User: How can a binder grip a site where charged lysine and glutamate side chains sit beside greasy leucines and isoleucines? The target is an archaeal molybdopterin synthase sulfur carrier subunit, and the binder is a nanobody, numbered sequentially.

Target: MNIKIRAFGRYKDLMGKSEIKIKLKKGKTIWDVIDLLTEKYPILEKEKRFIIVSRNHTYASLETKLQDGDVITIFPPIVSGG

Starting nanobody: DVQLVESGGGVVQPGGSLRLSCVASGYPYSIDYGGWYRQAPGKEREKVAHIASKGYIGYADSAKGRFTISRDESKNTVYLQMNSLRPEDTAAYYCRAIGGYDLTPYWGQGTLVTVSS

Modelled complex:
């Protein structure tokens, strides 16, 4: 299945793009996308649980199964000083 | 279609060395993340080593000091040099790659490493 990932803020800068495509096997979830992101960019591992995610412009749980054509948007967490 | 092909597995005695290779074919861009995982009989698959975006390298504790991961971007190939092999290193070794253009993950079919006297 084909999924689009949209990145905002420092995630856009890190990835060098605002939007990328990903091909996944059926039965994968939003958490599987987050796993891939932190695998490719290990600097994100410490904030993995705090990445803000929406699916097709709507909040969805990390356990939500992906469907073909889904657009997943990722935002950095709100950063407090220190 | 993208395919990852592992090679270099085999049977060696304890203390021996093997060099695993993972060649990506059918991918129009270079590999940005390459990793090696292994699965021993009756155990979960575990990461052994990775070389990530911007050249960040990591090793599992069991591999540190004995295994070295590297890549040749011109050949779209990731290597795992395994030295001082022990019987507990016996497993199927799998290559994992994530492309430099997207987040699409790939797995190889695996290559078997057996370390026994």
């Amino acid at each position: 299945m084909n999924i689009k990932i949209r990145a905002f803020g420092r995630y856009k800068d890190l990835m060098g793009k605002s939007e990328i495509k990903i091909k996944l096997k059926k039965g994968k979830t939003i958490w599987d996308v987050i796993d891939l992101l932190t695998e490719k960019y290990p600097i994100l591992e410490k904030e993995k649980r705090f990445i803000i995610v929406s699916r097709n412009h709507t909040y969805a749980s990390l356990e939500t199964k992906l469907q073909d054509g889904d657009v997943i948007t990722i935002f950095p967490p709100i950063v407090s000083g220190g | 279609d993208v395919q990852l092909v592992e090679s270099g597995g085999g049977v060696v005695q304890p203390g021996g060395s093997l060099r695993l290779s993972c060649v990506a074919s059918g991918y129009p861009y270079s590999i940005d993340y390459g990793g090696w995982y292994r699965q021993a009989p009756g155990k979960e698959r575990e990461k052994v080593a990775h070389i990530a975006s911007k050249g960040y390298i990591g090793y599992a504790d069991s591999a540190k000091g004995r295994f070295t991961i590297s890549r040749d971007e011109s050949k779209n190939t990731v290597y795992l040099q395994m030295n001082s092999l022990r019987p507990e290193d016996t497993a199927a070794y799998y290559c994992r790659a994530i492309g430099g253009y997207d987040l699409t993950p790939y797995w190889g079919q695996g290559t078997l490493v057996t370390v026994s006297s």

Advisor: It has to satisfy the charges it buries while covering the nonpolar surface. All structures and binding outcomes here are computed, not measured.

User: Binder R96 forms a salt bridge with target E39. True or false: R96T would boost predicted affinity.

Advisor: False; predicted affinity goes down. The variant has no reliable pose, but neutral threonine cannot keep the salt bridge, which probably explains the loss.

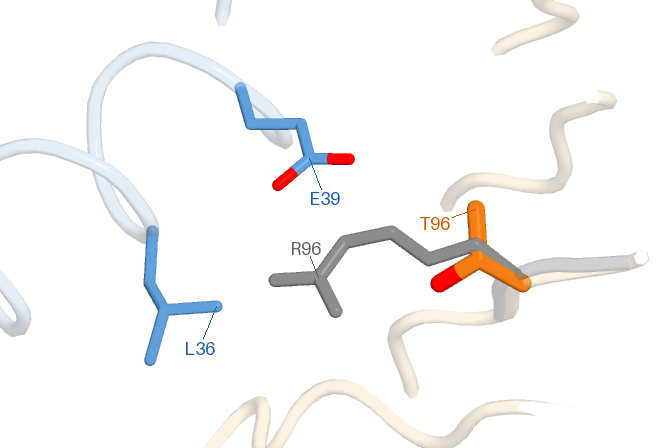
R96T laid onto the earlier pose near target L36 and E39, with the old side chain gray, the new one orange and target residues blue. Throughout, dashed lines are the polar contacts of just the one model drawn; some don't hold up in repeat predictions, and the text doesn't count them.

User: Binder D32 makes a salt bridge with target K40. Does the D32E variant retain less affinity than the starting design?

Advisor: No, it is predicted to retain about the same. Its placement is uncertain, though keeping the negative charge may be enough. D32 stays.

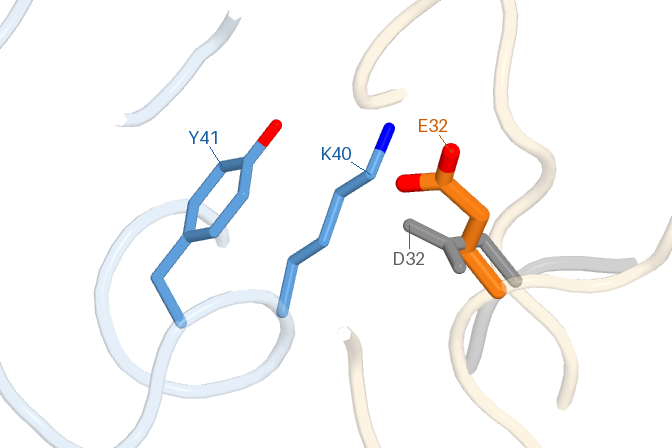
D32E with target K40 and Y41.

User: Binder P105 rests against target L36. State whether P105L is favourable or unfavourable for binding.

Advisor: Unfavourable, by prediction. No dependable pose emerges, but leucine is larger and lacks proline's backbone-restraining ring, and either difference could matter.

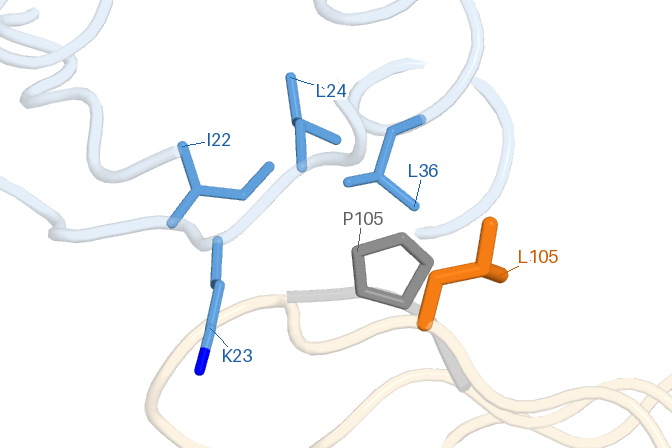
P105L with target I22, K23, L24 and L36.

User: Binder P28, in CDR1, makes no lasting target contact. True or false: P28T would boost affinity.

Advisor: True, predicted affinity goes up, making this the current lead. T28 has no steady contact either, but binder L103 gains a backbone-to-backbone hydrogen bond with target K21. The effect seems indirect, perhaps through how the loops settle.

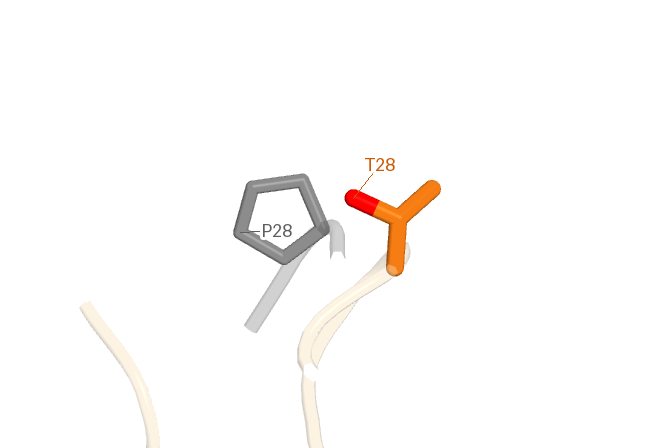
P28T, with no target residue close enough to draw.

User: Back at binder P105, which touches target L36, does P105H retain less affinity than the current lead?

Advisor: Yes, far less is predicted. Its contacts cannot be assigned with confidence; a bulky, polar ring may fit poorly against that leucine.

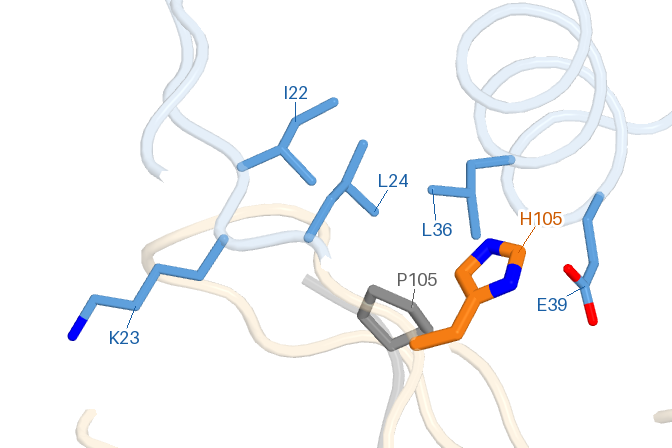
P105H laid onto the earlier pose, with target I22, K23, L24, L36 and E39.

User: Binder L103 nestles among target I20, I22, L37 and K40, and its backbone bonds to K21. Is L103F favourable or unfavourable?

Advisor: Unfavourable in the predictions, with no trustworthy pose. Phenylalanine is also hydrophobic, so the trouble may be fitting a broad, rigid ring where a branched chain sits.

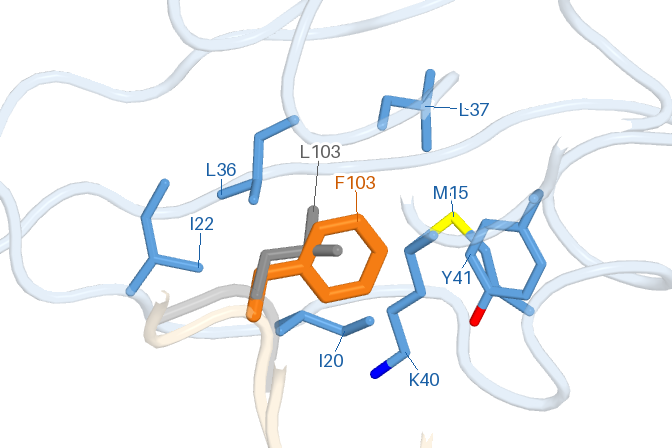
L103F amid target residues including I20, I22, L37 and K40.

User: True or false: P105M, replacing the binder proline against target L36, would boost affinity.

Advisor: False; computed affinity drops sharply. The pose is unresolved, but even a flexible, nonpolar chain apparently cannot stand in for the compact ring.

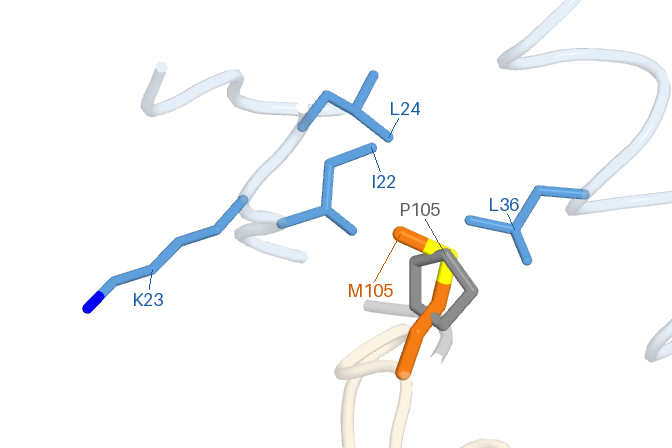
P105M with target I22, K23, L24 and L36.

User: At that same contact with target L36, does P105F retain less affinity than the current lead?

Advisor: Yes, it is expected to retain far less, again without a reliable pose. Leucine, histidine, methionine and phenylalanine all lose, suggesting a need for proline's small size, its rigidity or both.

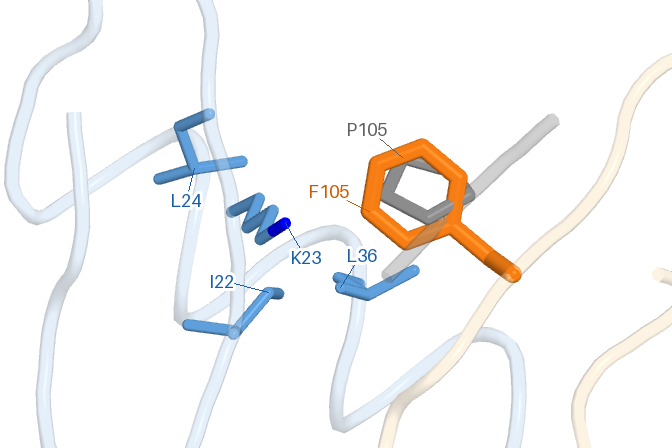
P105F with target I22, K23, L24 and L36.

User: Binder G100, in CDR3, only grazes target K40. State whether G100K is favourable or unfavourable.

Advisor: Strongly favourable, by prediction, so it joins P28T in the current lead. K100 still just brushes K40. Binder Y101 now lies against target G16 and K17, while binder I98 loses contact with target E39 and binder L103 loses its bond to target K21. Replacing flexible glycine may steady the loop, though the contacts do not explain so large a gain.

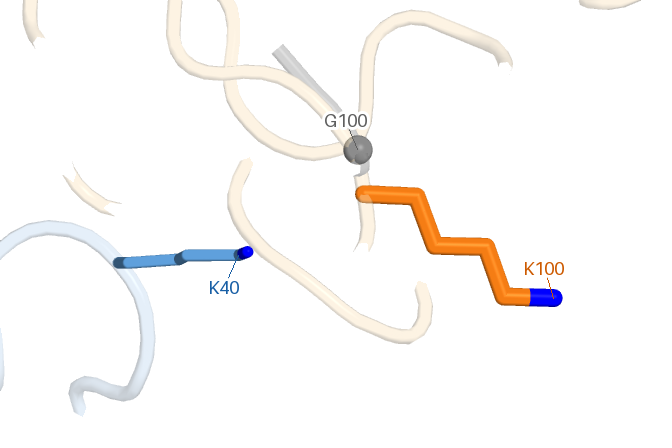
G100K with target K40.

User: Binder Y101 covers target G16 and K17. True or false: Y101H would boost affinity.

Advisor: False; modelled affinity goes down. H101 trades that packing for a backbone hydrogen bond to K17. Binder K100 and L103 gain backbone bonds to target K40 and K21, respectively, but the smaller, more polar ring probably covers the target loop less well.

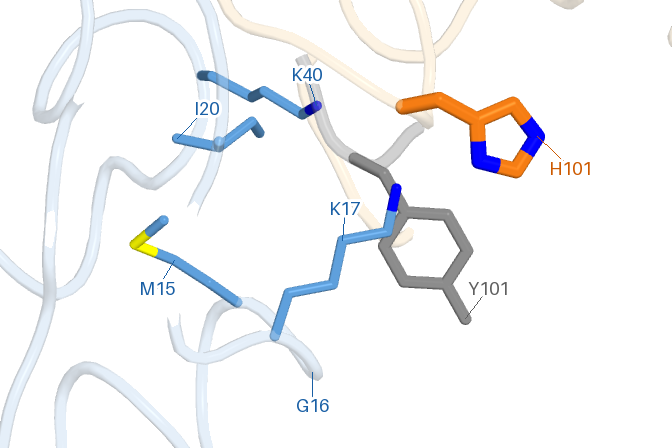
Y101H with target M15, G16, K17, I20 and K40.

User: The backbone of binder D102 hydrogen-bonds to target K40. Does D102V retain less affinity than the current lead?

Advisor: Yes, far less in the predictions. The backbone bond survives, and binder L103 adds contacts with target I5 and L36, while binder T104 stops packing against target K23. Aspartate may help shape the loop or complement the nearby target lysines in a way valine cannot.

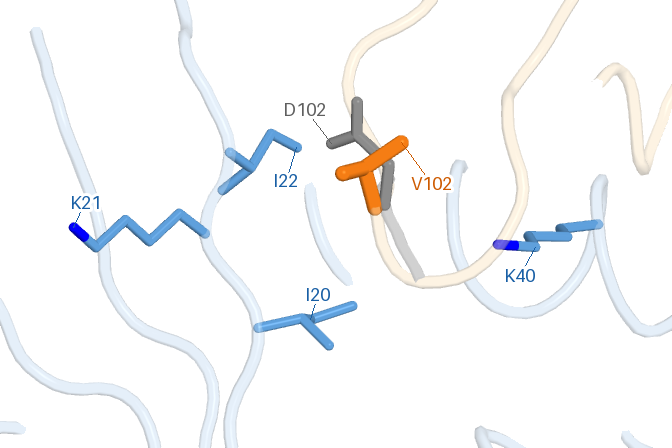
D102V with target I20, K21, I22 and K40.

User: Binder K100 makes only glancing contact with target K40. Is K100D favourable or unfavourable?

Advisor: It is predicted to be strongly unfavourable. D100 makes backbone hydrogen bonds to target K17 and K40, and binder I98 and L103 regain their contacts with target E39 and K21, but binder Y101 leaves target G16. An acid near lysines sounds attractive, so simple charge pairing does not explain this. Lysine may support a loop arrangement that neither glycine nor aspartate does.

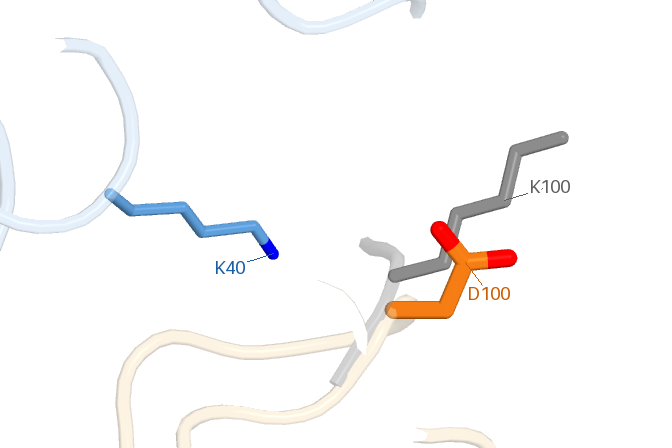
K100D with target K40.

User: Binder T104 leans on target K23 and hydrogen-bonds to its backbone. True or false: T104Q would boost affinity.

Advisor: False; predicted affinity falls steeply. Q104 keeps both interactions, binder I98 regains target E39, and binder K100 gains a backbone bond to target K40. However, binder Y101 loses its packing against target G16 and K17. Short, branched threonine may hold CDR3 in a shape that seats that ring.

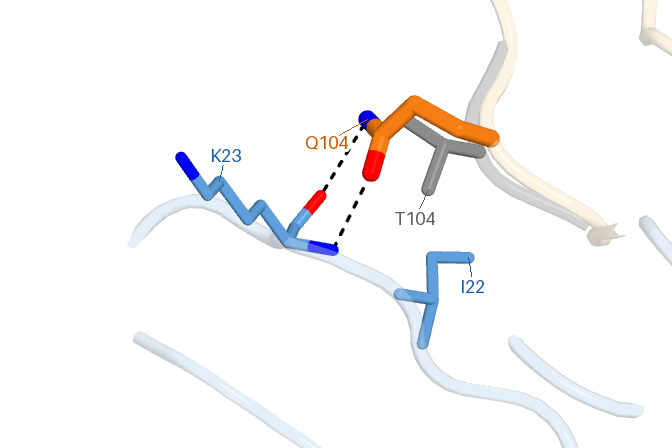
T104Q with target I22 and K23.

User: Binder A52, in CDR2, sits against target P42. Does A52D retain less affinity than the current lead?

Advisor: Yes, its computed affinity is far lower. D52 still touches P42, but binder S53 loses its backbone bond to target K40 and its packing against K40 and Y41. New contacts from binder I98, K100 and L103 do not compensate. A larger, charged group beside a nonpolar proline probably displaces CDR2.

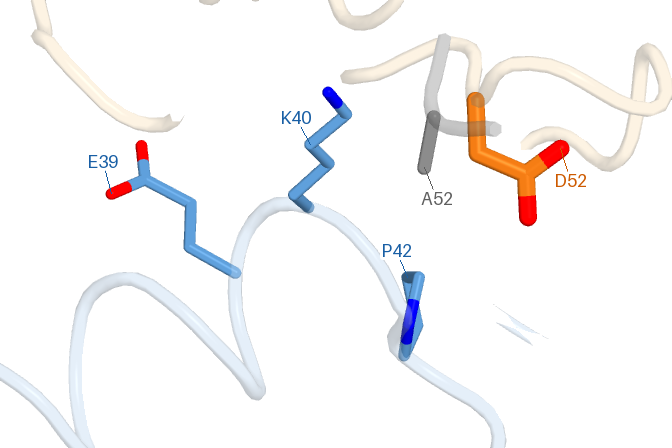
A52D with target E39, K40 and P42.

User: This round returns to binder Y101, against target G16 and K17. State whether Y101F is favourable or unfavourable.

Advisor: Neither; the prediction looks neutral, so Y101 stays. F101 keeps both contacts. Together with the histidine result, this suggests the six-membered ring matters more than the hydroxyl.

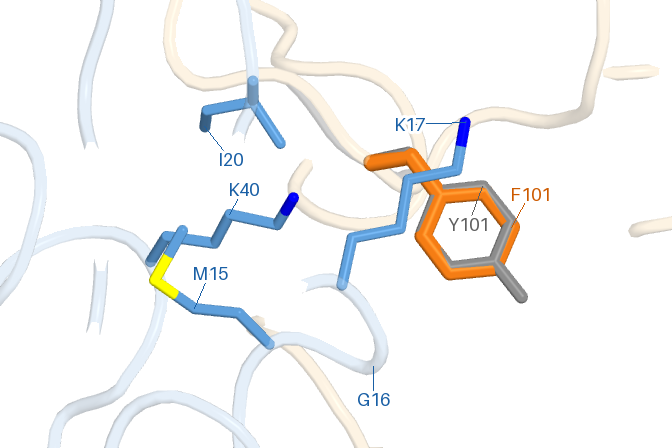
Y101F with target M15, G16, K17, I20 and K40.

User: Binder Y56, in CDR2, has no persistent target contact. True or false: Y56F would boost affinity.

Advisor: False; predicted affinity stays about level, and the mutation is not kept. F56 makes no steady contact either, so the hydroxyl probably contributes little.

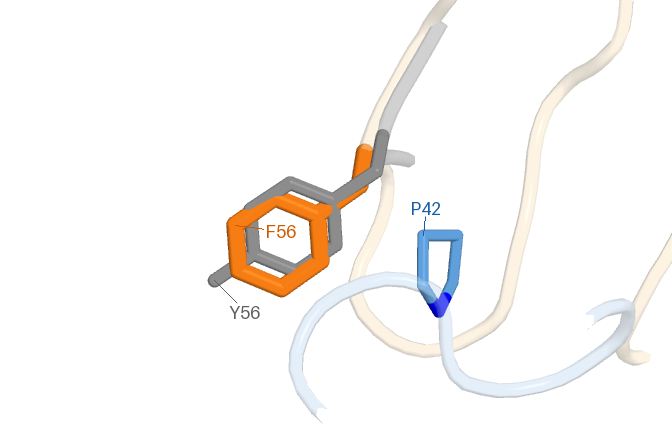
Y56F with target P42.

User: Which design comes out best, and what does this target want from a binder?

Advisor: The best is P28T+G100K, predicted to bind far better than the starting nanobody.

Final nanobody: DVQLVESGGGVVQPGGSLRLSCVASGYTYSIDYGGWYRQAPGKEREKVAHIASKGYIGYADSAKGRFTISRDESKNTVYLQMNSLRPEDTAAYYCRAIGKYDLTPYWGQGTLVTVSS

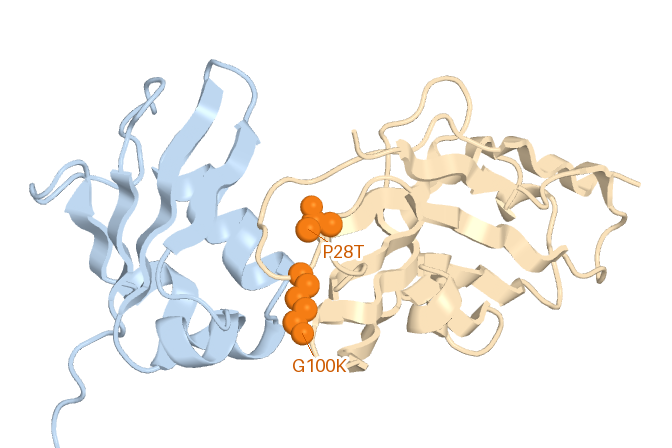
The final complex, with the target pale blue, the binder pale orange and the side chains changed by P28T+G100K as orange spheres.

The predictions favour polar partners around target E39 and K40. Binder R96 supplies a positive charge for E39, with hydrogen bonds from binder Y33 and Y37. Target K40 meets an acid at binder position 32, where aspartate and glutamate fare alike, and the backbones of binder S53, G99 and D102.

For packing, they favour close fits: binder L103 among target I20, I22 and L37, compact P105 against target L36, small A52 against target P42, and tyrosine or phenylalanine at 101 over target G16 and K17. They also favour binder T104 against target K23, along with binder T28, K100 and D102, possibly for their effects on loop shape.

They disfavour removing the charge at binder position 96, adding bulk at 103 or 105, placing aspartate at 52 or 100, and using histidine at 101, valine at 102 or glutamine at 104. Extra hydrogen bonds alone are a poor guide, since several variants gain them while losing packing and predicted affinity.